Client: The target is a Tir chaperone (CesT) family protein from Comamonadaceae, possibly just one domain of it.

Target sequence: MASLNHAGFAGYALRARLDPGAPRADGSVALVFDGNMHVLLHPAGRGDIVLEAQVRALPIASLLADDAIMDALAVAGQRPPLDADYLVLSPDEDRLMLQLRVGAAASADEFEVALGRFLDSLTSWRAHFRVL

Starting nanobody: QVQLVETGGGLVQPGGSLRLSCTASGFSLRYTMSTWYRQAPGKQRELVAVIMFYGTGKNYTDSVRGRFTISRDNTKNMVYLQMNSLKPEDTAVYYCNVGVSDSWGQGTQVTVSS

Predicted starting complex, target first:
């Protein structure tokens, strides 16, 4: 069973008085921001954390899903290379997801900055697709 | 960090062909797409093609559909773009990516001119 073991997150969570709850079966932890921004924190290799959140569900029809994917990729290619976040598909390919890797050595302050940038990016993507 | 290296560009006459290659290293195992983009001088980077890792699907922007083919070799961790029937409008620096990370390589120049 994998578990989060990240000092920066632990320090941030203590400072922010977050109770992340029990880990899920895969070792990930779910946080909710602003009532509707659900962020999973996945344990990753070498003690890193991957932040993950849903940008949007894809349409069931494959042509519409393909169009949504192509639109997202076109927009992503025009964004400045700032935060090393990644636009990916969920494993069952029915959702567009945003991911950001936060290194094991990140401090609580660095974790908070990374999380804030991640949430800003998520909000921007959701606004682009008119989902909230 | 993802490191991306593009090769295979060059000068070619209209109607000619080129095959671009891409190597990605430092990549996370959670990625599901590989992409090619291009950027002409003074223009924004535009999507050219995508290939899905799990679904094996491919897609292309309209201007290259039928002329370009994206492919991958998972055993070599390589992604390719076969470009046929090249036009002067295809002149650009071509970039690959894995999904879209914020990391970009230097790209490979393709010039279609007589």
């Amino acid at each position: 069973m994998a578990s989060l073991n990240h000092a920066g997150f632990a320090g941030y969570a203590l400072r922010a008085r977050l109770d992340p709850g029990a880990p899920r079966a895969d070792g990930s932890v779910a946080l909710v921001f602003d009532g509707n921004m659900h962020v999973l924190l996945h344990p990753a290799g070498r003690g890193d954390i991957v932040l993950e959140a849903q940008v949007r569900a894809l349409p069931i029809a494959s042509l519409l899903a393909d169009d949504a994917i192509m639109d997202a990729l076109a927009v992503a290619g025009q964004r400045p290379p700032l935060d090393a976040d990644y636009l990916v598909l969920s494993p069952d390919e029915d959702r567009l997801m945003l991911q950001l890797r936060v290194g094991a050595a990140a401090s609580a302050d660095e974790f908070e900055v990374a999380l804030g940038r991640f949430l800003d990016s998520l909000t921007s993507w959701r606004a682009h697709f008119r989902v909230l | 960090q993802v490191q991306l290296v593009e090769t295979g560009g060059g000068l070619v006459q209209p109607g000619g062909s080129l095959r671009l290659s891409c190597t990605a290293s430092g990549f996370s195992l959670r990625y599901t797409m590989s992409t090619w983009y291009r950027q002409a001088p003074g223009k924004q980077r535009e999507l050219v093609a995508v290939i899905m890792f799990y679904g094996t699907g491919k897609n292309y922007t309209d201007s290259v559909r039928g002329r370009f083919t994206i492919s991958r070799d998972n055993t070599k961790n390589m992604v390719y773009l076969q470009m046929n029937s090249l036009k002067p409008e295809d002149t650009a620096v071509y970039y690959c990516n894995v999904g879209v990370s914020d990391s970009w390589g230097q790209g490979t120049q393709v010039t279609v001119s007589s």

What is the site like?

Consultant: It spans a largely hydrophobic helix carrying the target's M70 and L73, a loop around P81 and D83, and a strand from Y86 to L89. Structures and binding outcomes here are all computed, and none is measured. Numbering is sequential along each chain, with no antibody scheme. Mutated residues are always the nanobody's, and each round is compared with the incumbent, the best design so far.

Client: Round 1 brings Y54F, G55E, V100H and D102N. What happens?

Consultant: Y54 grazes the target's P91 and E93, while G55 has no steady partner. V100 rests on target A76, and D102 lies against P81 and A84, hydrogen bonding to the backbone of D83 and A84. Predicted binding is sharply reduced. No reliable pose emerges, so no single mutation can be blamed.

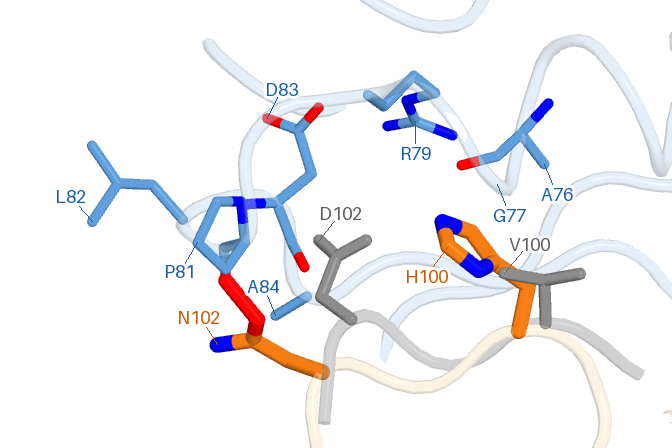
D102N and V100H near target A76, P81, D83 and A84, with old side chains gray, new ones orange and target residues blue. Dashes in these pictures mark polar contacts in a single prediction; some don't hold up in repeat predictions, and the text doesn't count them.

Client: How about S28H and T35S in round 2?

Consultant: S28 makes no lasting contact, and T35 leans on target L73. The variant ranks far lower, with no dependable pose. Serine lacks threonine's methyl group, which may matter against a leucine.

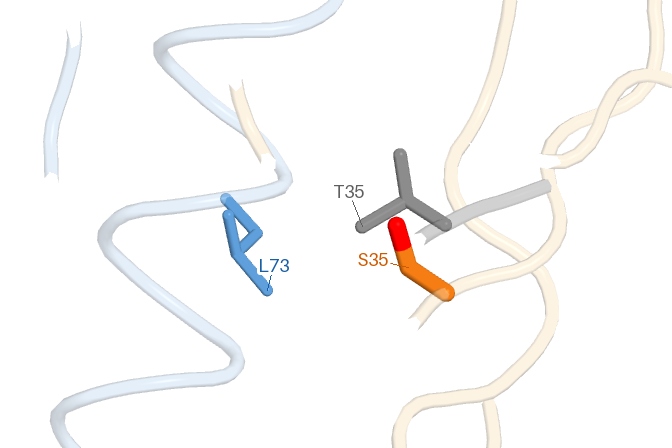
T35S beside target L73.

Client: Round 3 has S28T, R30S, M33A and D102S.

Consultant: S28 and R30 have no steady partners, M33 nestles against target L73, L87, V88 and L89, and D102 holds the P81 loop. The set is predicted to be strongly deleterious. Its placement is uncertain, but alanine plausibly cannot bridge helix and strand as methionine does.

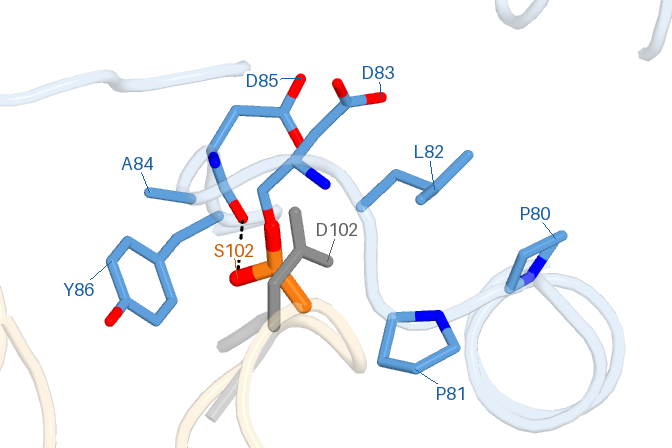
D102S by target P81, D83 and A84.

Client: And G55D, G99L and D102E in round 4?

Consultant: G55 is free of steady contact, G99 brushes target L87, and D102 bonds to the loop backbone. By the model, this version is much less likely to bind. It finds no convincing pose, perhaps because leucine needs room that glycine does not.

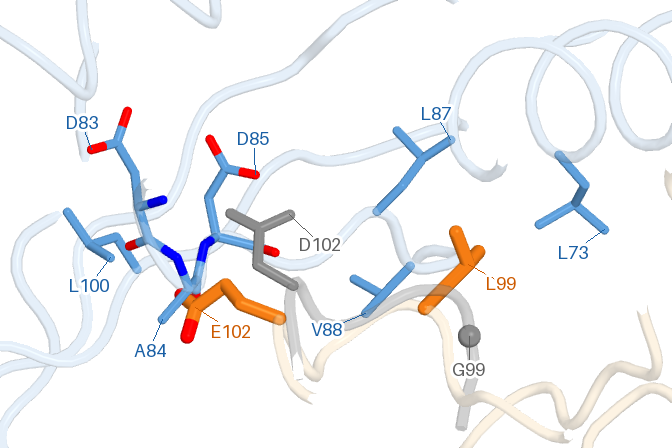
D102E and G99L near target D83, A84 and L87, with the variant laid onto the earlier design's pose.

Client: What do Y31F, T35K and D102V do in round 5?

Consultant: Y31 skims target V88, T35 meets L73, and D102 grips the loop. Predicted binding is greatly reduced, and the docking is unresolved. A charged lysine may suit L73 poorly, and valine cannot make aspartate's side-chain hydrogen bonds.

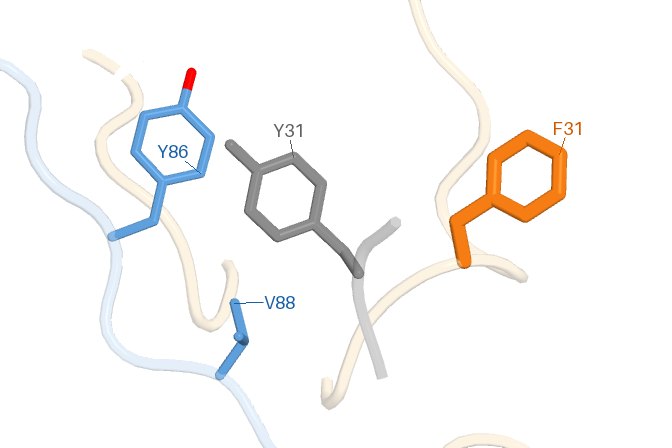
Y31F near target Y86 and V88, with the variant laid onto the earlier design's pose.

Client: Round 6 combines S28V, G55D, N59S and G99L.

Consultant: S28 and G55 hold nothing steadily, N59 lies on target M70, and G99 just reaches L87. It ranks far lower, without a trustworthy pose. G55D and G99L recur together from round 4, so either could be responsible.

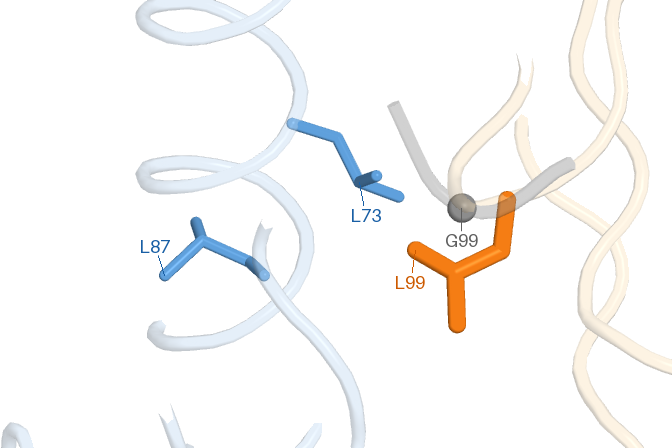
G99L near target L73 and L87.

Client: In round 7, Y31I, T32Y, V50Q and S101F?

Consultant: Y31 and T32 graze target V88, V50 sits against L73, and S101 brushes D85 and Y86. The combination is predicted to be highly deleterious. No clear pose forms, though polar glutamine beside L73 is one suspect.

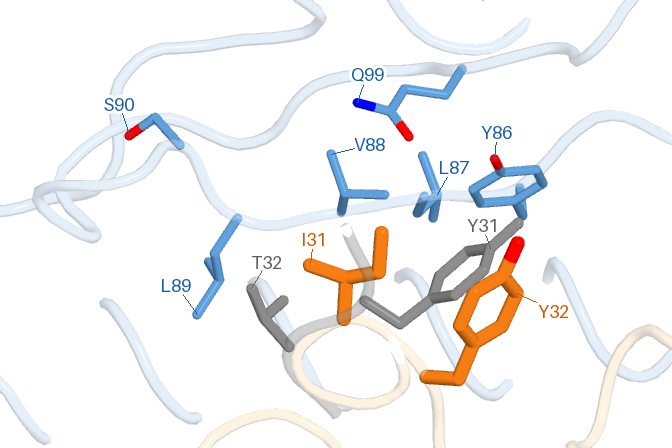
Y31I and T32Y by target Y86, V88 and L89.

Client: Round 8 tries R30E, M33P and G55N.

Consultant: Of these, only M33 has steady partners, on the target's helix and strand. The model finds binding far less likely and settles on no pose. Proline would shorten the hydrophobic reach and constrain the backbone, either of which could hurt.

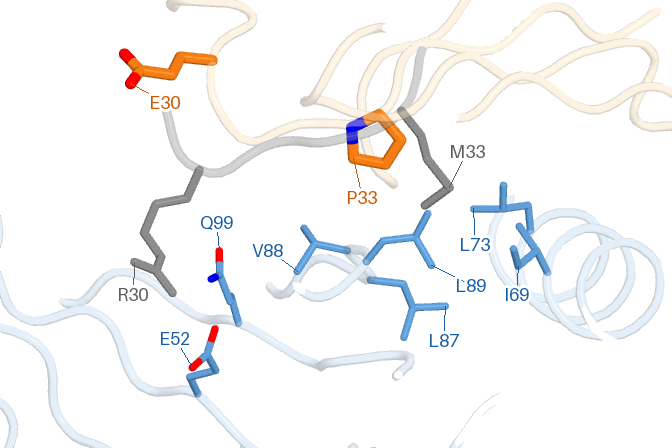
M33P and R30E, with target L73, L87, V88 and L89.

Client: What about Y54S, G55S and V100G in round 9?

Consultant: Y54 lightly touches target P91 and E93, G55 has no regular contact, and V100 lies on A76. Predicted binding is greatly improved, and all three carry forward in a new incumbent. S54 grazes E93, S55 stays unengaged, and G100 skims L73, A76, R79 and D85. The nanobody's F53 now rests on target P91, and its G99 forms a backbone hydrogen bond with target L87. Shedding bulk may let the loops settle closer, though the credit belongs to the set.

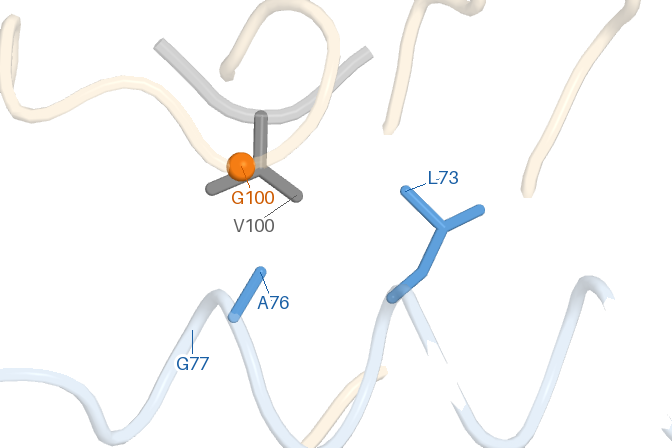
V100G beside target L73, A76 and G77.

Client: Round 10 makes M33A, N59W and G99V.

Consultant: M33 spans the target's helix and strand, N59 meets M70, and G99 pairs with the L87 backbone. The result ranks far lower and has no credible pose. It repeats two suspect moves, trimming M33 and enlarging G99.

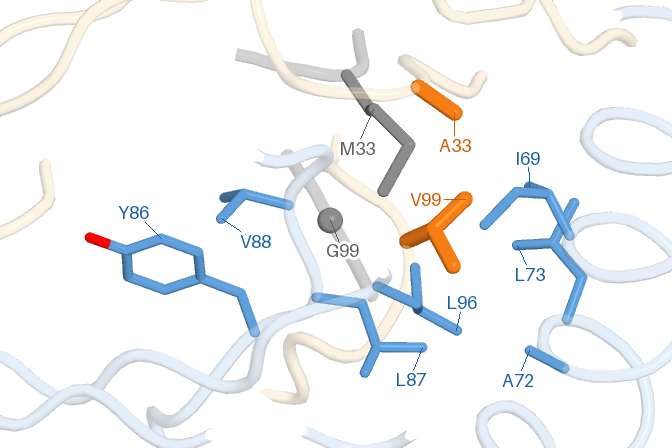
G99V and M33A among target L73, L87 and V88.

Client: And round 11, with T35S, F53I and N59K?

Consultant: T35 contacts target L73, F53 lies over P91 and E93, and N59 touches M70. Predicted binding is reduced. K59 keeps M70 and adds a salt bridge to D66, and the nanobody's V50 also reaches M70. However, S35 loses L73 and I53 only brushes E93, so lost packing may outweigh the new charge pair.

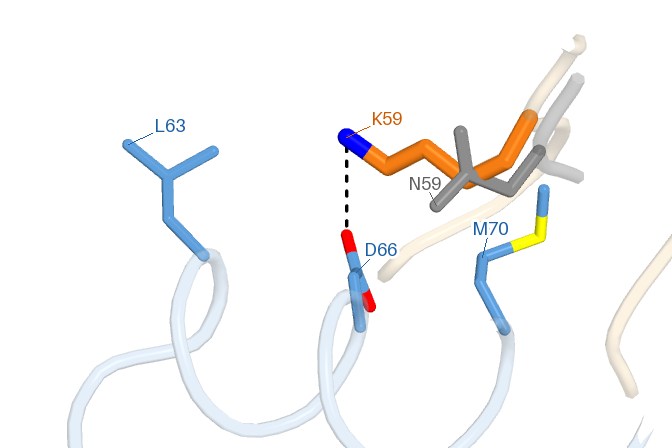
N59K near target D66 and M70.

Client: Round 12 pairs G57K with D102S.

Consultant: G57 has no steady partner, while D102 now sits against target P81 and D83. The pair is predicted to be beneficial, and both join the incumbent. K57 forms a salt bridge with D66, and S102 keeps P81 while hydrogen bonding to the D83 backbone. Adding a positive charge near one aspartate and removing a negative charge near another probably suits this acidic surface. D102S also appears in round 3, where its companions or the different parent design may explain the loss.

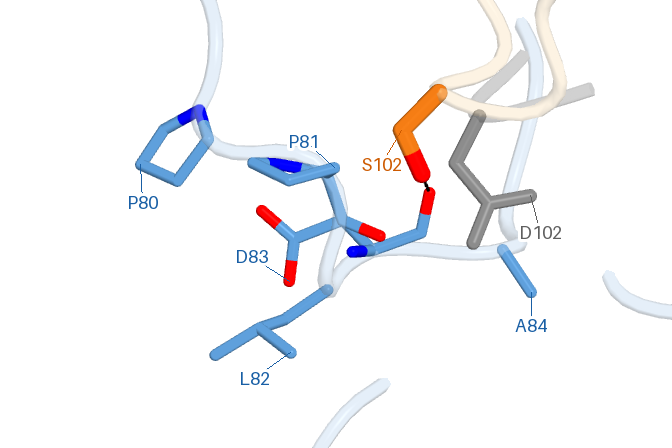
D102S beside target P81, D83 and A84.

Client: What comes of S54Y, V98I and G99Y in round 13?

Consultant: S54 grazes target E93, V98 grazes Y86, and G99 has its backbone bond to L87. By the model, the variant is less likely to bind. Y54 packs against P91 and E93, the nanobody's residues 54 and 55 hydrogen bond to E93, and its K57 bonds to S62. Yet I98 loses contact, Y99 gives up the L87 bond, and neighboring G100 loses a backbone bond to target R79. Those CDR3 bonds seem to matter more than the CDR2 gains.

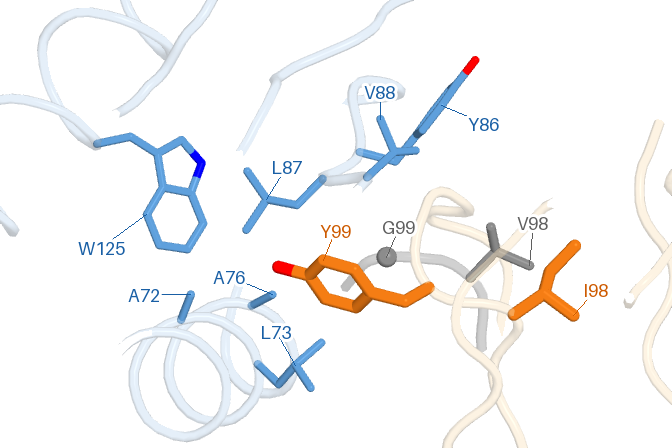
G99Y and V98I near target L73, Y86 and L87.

Client: Round 14 is S54D with V98L.

Consultant: The old residues only brush target E93 and Y86, respectively. Predicted binding is essentially unchanged, so the incumbent stays. The replacements touch the same partners just as lightly, which suggests some tolerance at both positions.

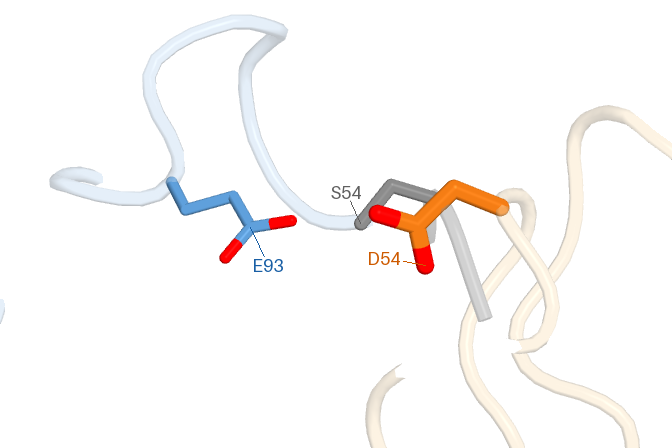
S54D beside target E93.

Client: How do T35S, V98K and G99L fare in round 15?

Consultant: T35 rests on target L73, V98 skims Y86, and G99 bonds to L87. They are predicted to be strongly deleterious. S35 and K98 hold nothing steadily, and L99 merely grazes Y86. The nanobody's K57 gains a bond to target S62, but its G100 loses R79 and its S102 loses packing on P81. A side chain at 99 may again be pushing CDR3 out of place.

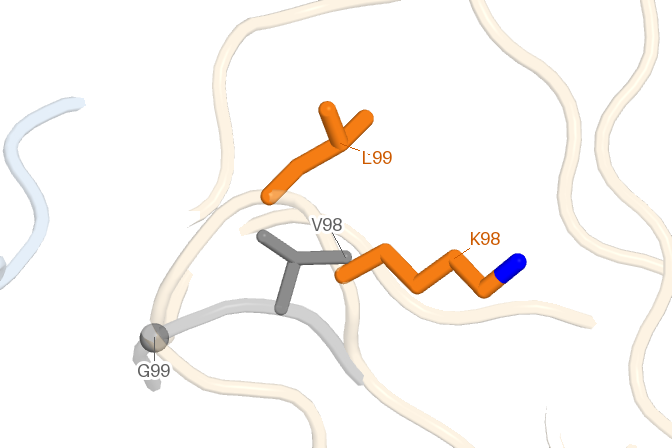
G99L and V98K, with the old binder laid onto the new pose and no target residue close enough to draw.

Client: Round 16 brings V50I, N59Y, G100Q and S102R.

Consultant: V50 meets target L73, N59 meets M70, G100 bonds through its backbone to R79, and S102 holds P81 and D83. The design ranks far lower, with no reliable pose. All four side chains grow, so crowding is plausible.

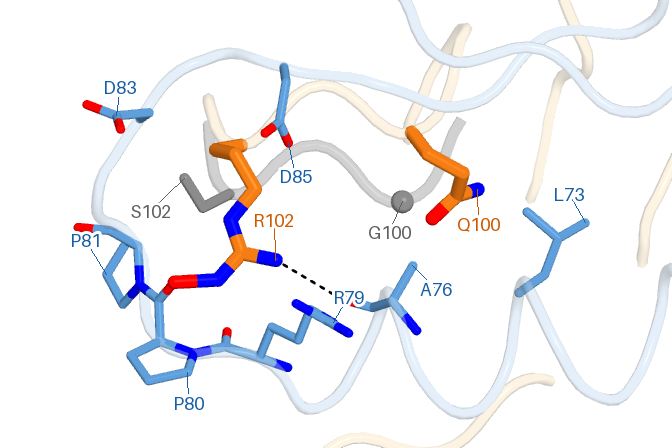
S102R and G100Q near target R79, P81 and D83.

Client: And R30S, T32Y, F53S and T56G in round 17?

Consultant: R30, T32 and T56 lack steady partners, while F53 covers target P91 and E93. Predicted binding is improved, and all four are kept. Y32 packs against Y86 and V88, S53 skims L89 and E93, and S30 and G56 stay unengaged. The nanobody's S54 now hydrogen bonds to P91 and E93, although its Q44 loses a bond to target Q78. Tyrosine probably extends the hydrophobic contact along the strand, while a smaller residue 53 may let CDR2 approach. T32Y is also in the losing round 7 set, so context seems to matter.

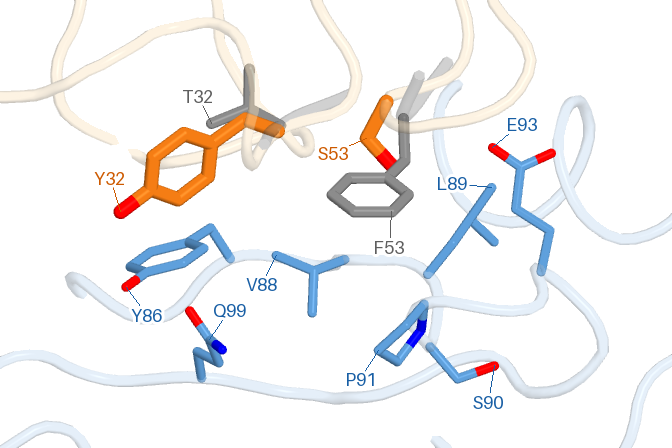
F53S and T32Y by target Y86, V88, P91 and E93.

Client: Which design is best overall?

Consultant: The round 17 design, which also carries the mutations from rounds 9 and 12. It ranks far higher than the start, with a confidently predicted interface.

Its sequence: QVQLVETGGGLVQPGGSLRLSCTASGFSLSYYMSTWYRQAPGKQRELVAVIMSSSGKKNYTDSVRGRFTISRDNTKNMVYLQMNSLKPEDTAVYYCNVGGSSSWGQGTQVTVSS

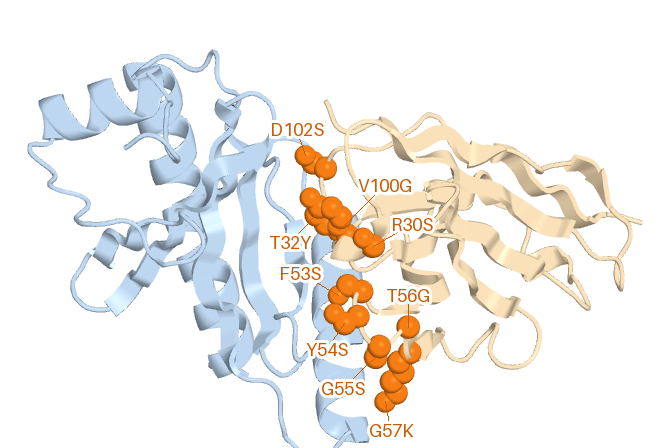
The final complex, with the target pale blue, the binder pale orange and side chains that differ from the start as orange spheres.

Client: So what does this target want from a binder?

Consultant: The predictions favor hydrophobic cover for the target's L73 and its neighbors, supplied by the nanobody's M33, T35, Y37, L47, V50 and M52. Framework residues share the work, with Y37 bonding to the target's L73 backbone and W104 lying on G77. An aromatic at nanobody position 32 suits target Y86 and V88.

In CDR3, they favor glycines at 99 and 100, whose backbones bond to target L87 and R79, and a small polar residue at 102 for the D83 backbone. In CDR2, they favor serines at 53 to 55 near target E93, and lysine at 57 facing D66.

They disfavor enlarging G99, replacing M33 or T35, and adding bulk at 100, since every variant doing so ranks lower. Those mutations all come with others, so their individual effects remain inferred.